Student: The target is a DUF6854 domain-containing protein from Reyranella: MTVTVVTRWTTPDAAASTAIAKRSKALWMKNGALDVRLNQIFTGPDTGNWLFIVVFADMAAYAKSFSTVSGSPDLQALLAENAKVGAVMHERMLLVGADI

The starting nanobody, numbered sequentially along its chain, is: QVQLVETGGGLVQAGGSLRLSCATSGFTGNPYFMGWYRQAPGKERELVASIINGRVTVYADSVKGRFTISRDNAKNTISLEMNSLKPDDTAVYYCNIILSILSYKPNWGQGTQVTVSS

Computed backbone of the complex, before any changes:
């Protein structure tokens, strides 16, 4: 079953933050992600917020990638750049695929 | 302040067993991520075993079937049972916790040496 990490965040500078997100995608793809997507919420109470979505093949792939990337200098630099832009992380969820 | 103290390391012959323990304190609730890592001289620190969200266990391929991670919630300890030890298992073993999925901040112990003689 796939495992997906979804981060919901806001930014005052969409161009700057999406450029940083592109680099973050490259980092996660190098470290075991199957896919990385960036979506902007179009309806509902969080309209205009951004979702950064990282997909892994299974829980083992996620755990290995997470243990390598979390706290790494590369990730910390990207988080620091985003914070300097004014981006705010509001929520992060780990989703496990259901069989349907 | 989060504190982690590893114990149970030592010298053991190949084929032997050890049980590592990590005493945790300085936080409330269940950590999102709890893991054992190891680092041999000249190598990068690597994941050995982890418990995610208190429910799912993950093992490195090199230790599957030989090592077991567990948590005792009442005692706030994280354990690593190591069986059928090999010289390649020689390393400093560290426990790590990350309290919340929102924070990517690891909290590390000081480590305990495991030496497996051939």
């Amino acid at each position: 079953m796939t495992v997906t990490v979804v981060t919901r965040w806001t930014t005052p500078d969409a161009a700057a933050s999406t450029a940083i997100a592109k680099r973050s995608k490259a980092l996660w793809m190098k470290n075991g992600a199957l896919d990385v997507r960036l979506n902007q919420i179009f309806t509902g109470p969080d309209t205009g917020n951004w979702l950064f979505i990282v997909v892994f093949a299974d829980m083992a792939a996620y755990a290995k990638s997470f243990s390598t990337v979390s706290g790494s200098p590369d990730l910390q630099a990207l988080l620091a750049e985003n914070a300097k832009v004014g981006a705010v992380m509001h929520e992060r969820m780990l989703l496990v695929g259901a069989d349907i | 302040q989060v504190q982690l103290v590893e114990t149970g390391g030592g010298l053991v012959q190949a084929g032997g067993s050890l049980r590592l323990s990590c005493a945790t304190s300085g936080f409330t609730g269940n950590p999102y991520f709890m893991g054992w890592y190891r680092q041999a001289p000249g190598k990068e620190r690597e994941l050995v075993a982890s418990i995610i969200n208190g429910r799912v266990t993950v093992y490195a391929d090199s230790v599957k079937g030989r090592f077991t991670i567990s948590r005792d919630n009442a005692k706030n300890t994280i354990s690593l049972e190591m069986n059928s030890l090999k010289p390649d298992d020689t390393a400093v073993y560290y426990c790590n916790i990350i309290l919340s999925i929102l924070s990517y901040k690891p909290n590390w112990g000081q480590g305990t040496q495991v030496t497996v003689s051939s």

How does it sit?

Tutor: It lies across a helical face and a neighboring strand. CDR2 covers target M59 to A63, CDR1 meets target Y62 and F66, and framework Y37 and L47 rest on target S67. In CDR3, I101 and L102 form backbone hydrogen bonds with target R92, while Y104 lies among target W28, F66, L75 and R92. All structures and binding effects here are computed from modelled interfaces, not measured.

Student: What do V56S and Y104F do to the nanobody?

Tutor: They bring a large predicted loss, with no reliable pose. Serine replaces a greasy CDR2 contact with target M59, and phenylalanine lacks the hydroxyl available to bond with target R92. Either could matter.

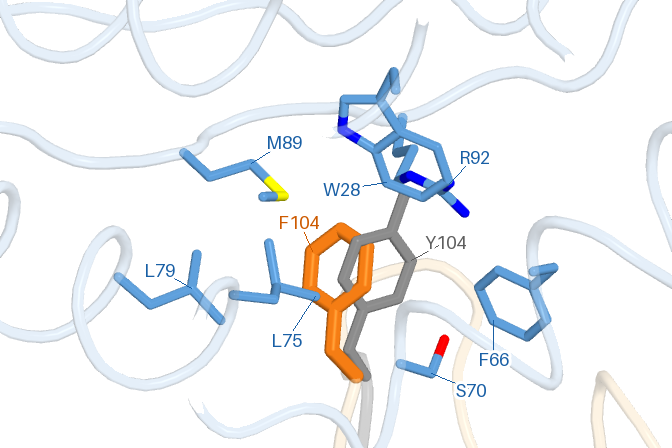
Y104F near target W28, F66 and R92, with the old side chain gray, the new one orange and target residues blue. Only one of the repeated predictions is pictured each time, with dashes for its possible hydrogen bonds; the discussion ignores those that don't recur across predictions.

Student: And S50N with Y104E?

Tutor: Predicted affinity falls. E104 forms a salt bridge with target R92 but gives up the ring's packing, and L102 loses its backbone bond. N50 finds no steady partner. Charge pairing may be a poor substitute for filling that hydrophobic pocket.

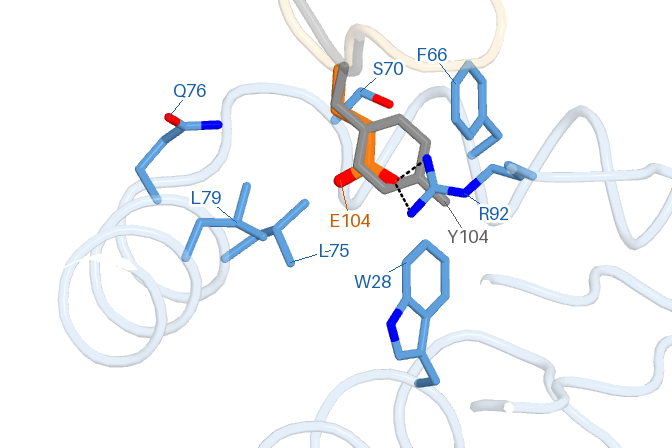
Y104E near target F66, L75 and R92.

Student: How about V58I and L102I?

Tutor: The variant scores far below the start and has no dependable pose. V58 sat against target M59, A60 and A63, and L102 against target M89 and E91. Both stay hydrophobic, so shape may be the difficulty.

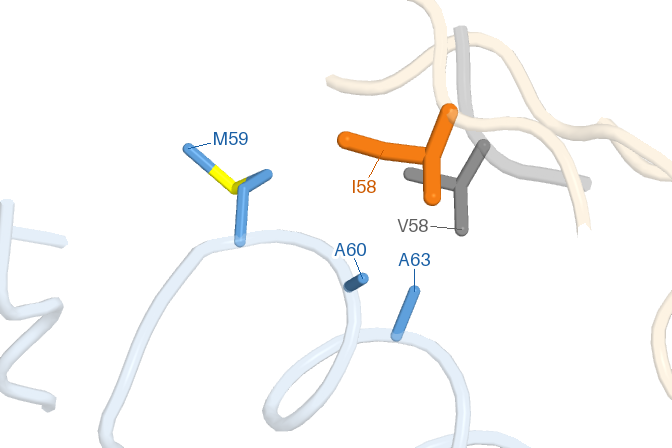
V58I near target M59, A60 and A63.

Student: What about Y32W with I52V?

Tutor: That is a predicted gain, and it becomes the running best. In CDR1, W32 trades a hydrogen bond to target Y62 for packing on Y62 and F66. In CDR2, the smaller V52 keeps only target A63. The broader ring plausibly suits this aromatic patch, though the mutations share the credit.

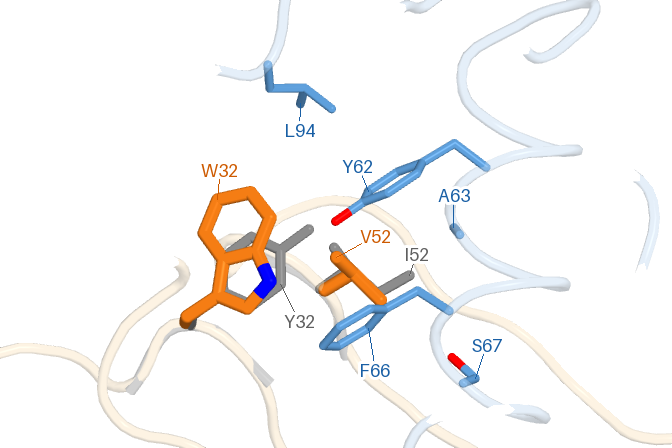
Y32W and I52V near target Y62, A63 and F66, with the old binder overlaid on the new pose.

Student: From there, V56R and Y104Q?

Tutor: Predicted affinity falls sharply, and the placement becomes uncertain. V56 touched target A63, which offers arginine no countercharge, and glutamine removes the ring that lay on target F66 and R92.

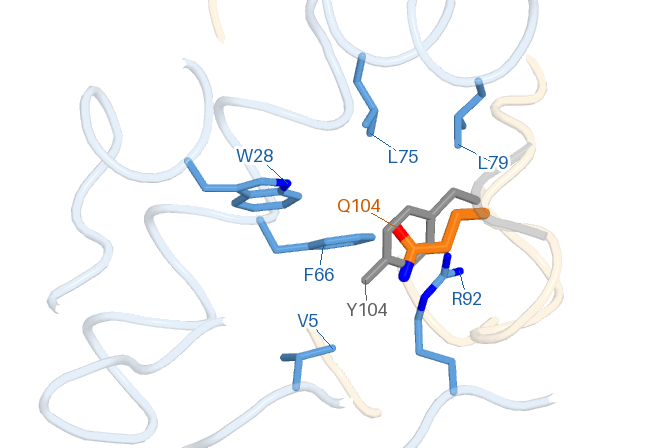
Y104Q, overlaid on the earlier pose, near target F66, L75 and R92.

Student: What happens with F33L and S103D?

Tutor: The pair is predicted to be advantageous and joins the running best. L33 covers target F66 and S67 as phenylalanine did, while neighboring W32 adds a hydrogen bond to target Y62. D103 only grazes target R92, as serine did. Opposite charges might help, but no salt bridge appears, and the contacts explain little.

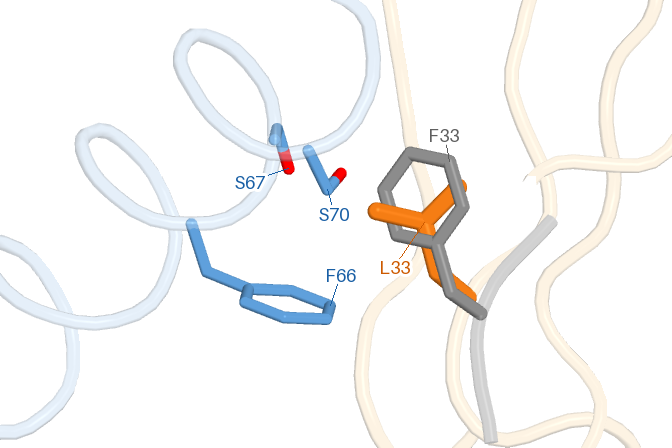
F33L near target F66, S67 and S70.

Student: And I101V with P106Y, both in CDR3?

Tutor: They score below the running best. V101 loses the backbone bond to target R92 and the packing on R92 and L94. Y106 spreads from target Q76 onto S70 and G71, apparently without compensating.

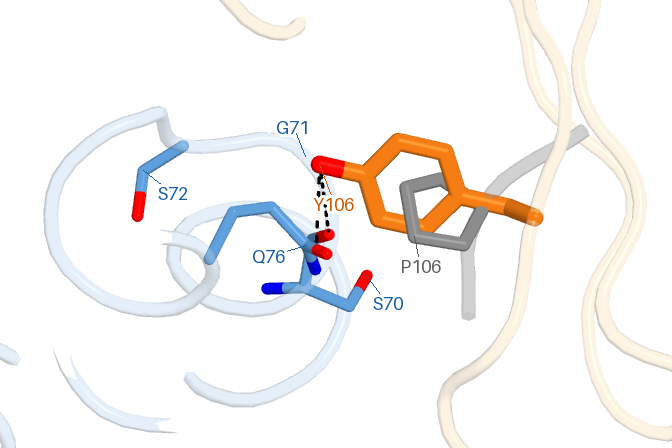
P106Y near target S70, G71 and Q76.

Student: How do L102Y and Y104N fare?

Tutor: They give a predicted loss. Y102 still leans on target R92 but loses its backbone bond and target M89. N104 keeps a backbone bond to target Q76, yet leaves F66, L75, L79 and R92, probably being too small and polar for that pocket.

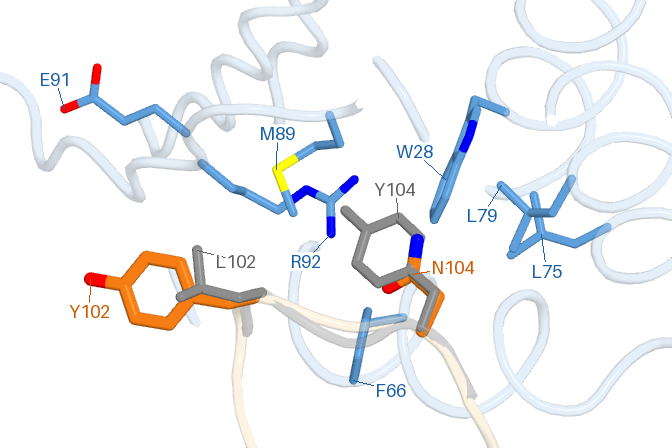
L102Y and Y104N near target F66, L75, M89 and R92.

Student: What about L33S with Y104F?

Tutor: This is predicted to be severely damaging. F104 keeps tyrosine's packing but loses the side-chain hydrogen bond to target R92. S33 retains target F66 and lets go of S67. The missing hydroxyl, the smaller side chain at 33, or both could be responsible.

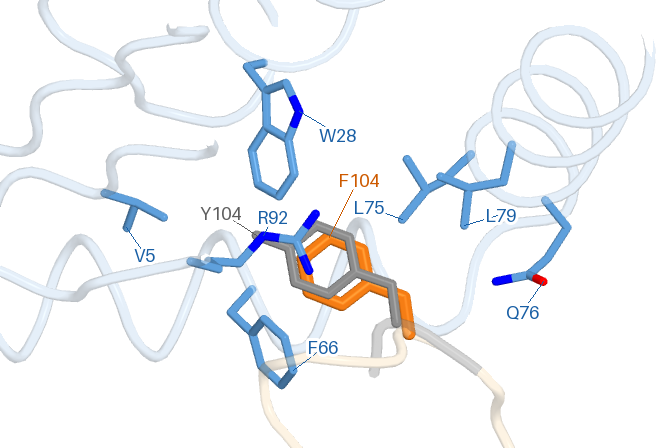
Y104F near target F66, L75, L79 and R92.

Student: And I101Y with L102F?

Tutor: Predicted affinity rises, and both are carried forward. F102 keeps the packing and backbone bond at target R92, though not the contact with M89. Y101 loses its own bond to R92 and merely brushes the target. Y104 regains target W28, which may indicate a better-seated loop, but the mutated residues' contacts don't explain the gain.

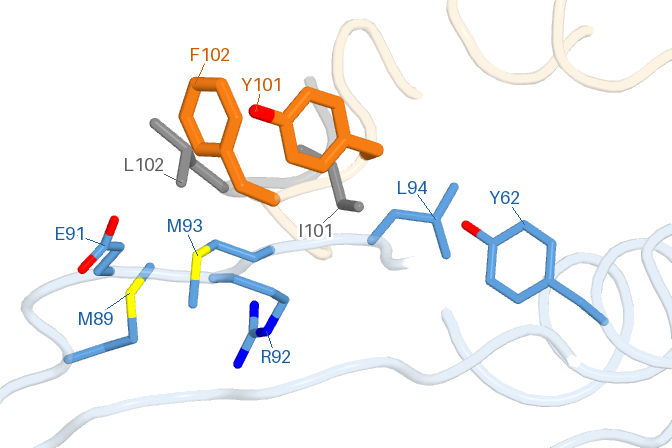
I101Y and L102F near target Y62, M89, R92 and L94.

Student: What do V58E and P106Y do?

Tutor: The predicted loss is large, with no trustworthy pose. V58 lay on target A63 and K64, and P106 on target G71 and Q76. Glutamate could in principle pair with the lysine, but burying its charge or fitting tyrosine's bulk may be costly.

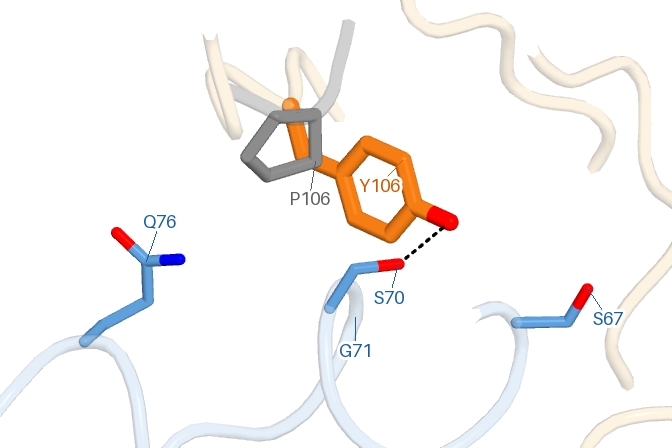
P106Y near target S70, G71 and Q76.

Student: How about L33N and I98Y?

Tutor: They score far below the running best, without a settled pose. L33 and CDR3's I98 both pressed on target F66. A polar amide and a bulky ring may each fit that surface poorly.

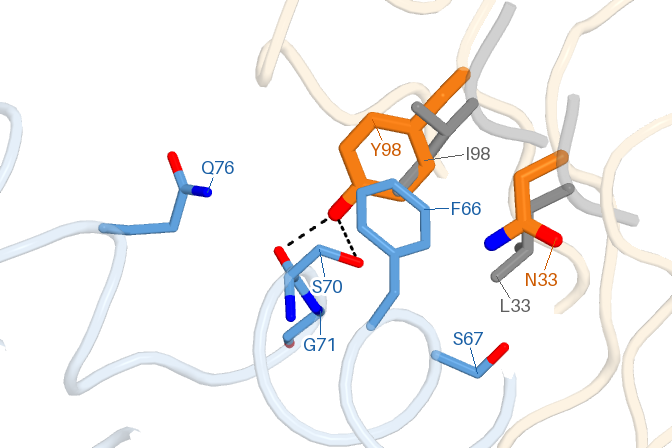
L33N and I98Y near target F66, S67 and S70.

Student: And Y104S with P106T?

Tutor: Predicted affinity falls steeply. S104 gives up tyrosine's packing and hydrogen bonds, T106 only skims target S70 and Q76, and F102 loses its backbone bond to target R92. Emptying the pocket probably loosens the loop.

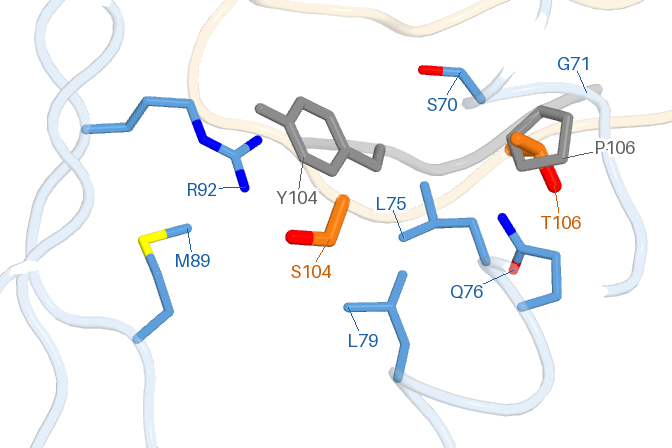
Y104S and P106T near target L75, Q76, L79 and R92.

Student: What about L33F with D103G?

Tutor: A large predicted loss follows. The restored F33 touches target S67 but misses F66, and G103 loses aspartate's faint contact with target R92. Glycine may also make CDR3 too flexible; the effects can't be separated.

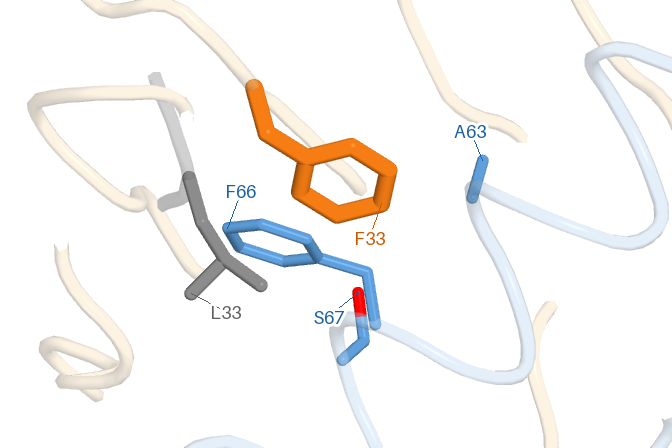
L33F near target A63, F66 and S67.

Student: How does Y101M with P106Q compare?

Tutor: It scores below the running best. M101 recovers the backbone bond to target R92 and packs on R92 and L94, while Q106 bonds to the backbone of target S70. However, Y104 leaves target W28 and I98 leaves S70. New contacts evidently needn't improve the prediction.

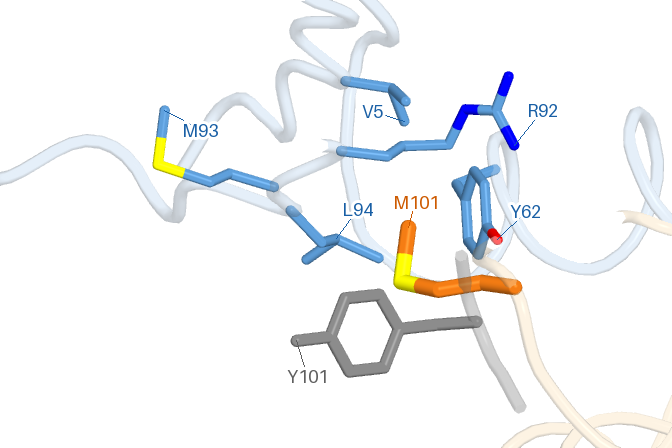
Y101M near target R92, M93 and L94.

Student: And V58H with Y104Q?

Tutor: The pair is predicted to be highly damaging, and no convincing pose emerges. Histidine puts a larger, polar group where valine met target A63 and K64, while glutamine removes the ring from the pocket by target F66.

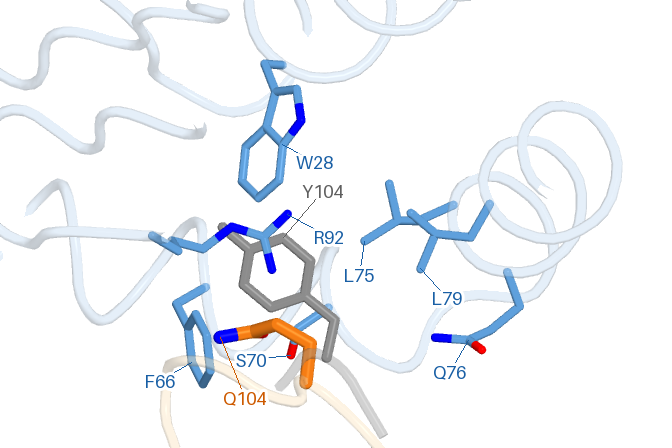
Y104Q, overlaid on the earlier pose, near target W28, F66 and R92.

Student: Which design is best overall?

Tutor: The one carrying Y32W, F33L, I52V, I101Y, L102F and S103D. It scores far above the start, with a confidently modelled interface: QVQLVETGGGLVQAGGSLRLSCATSGFTGNPWLMGWYRQAPGKERELVASIVNGRVTVYADSVKGRFTISRDNAKNTISLEMNSLKPDDTAVYYCNIILSYFDYKPNWGQGTQVTVSS

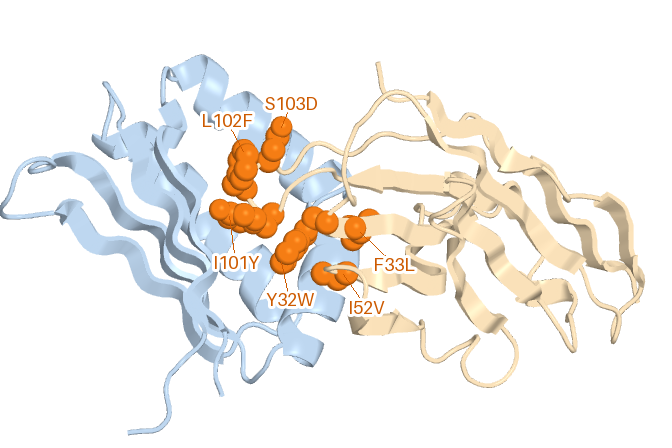
The final complex, with the target pale blue, the binder pale orange and side chains that differ from the start as orange spheres.

Student: So what does this target want?

Tutor: The predictions favor hydrophobic cover around target F66 and hydrogen bonds to target R92. Binder Y104 supplies both, reaching target W28, L75 and L79 too. They also favor a broad aromatic at binder 32 against target Y62, aliphatic L33 and I98 on target F66, and compact valines at 52, 56 and 58 over target A63. Binder F102 holds target R92 through its backbone and packing, P106 rests on target G71 and Q76, and framework Y37 and L47 cover target S67. Y101 and D103 belong to the favored combination despite little direct contact.

The predictions argue against replacing Y104, even with phenylalanine, against polar residues at 33, 56 or 58, and against enlarging 58, 98 or 106. Every mutation came paired with another, so these preferences are inferences about individual positions.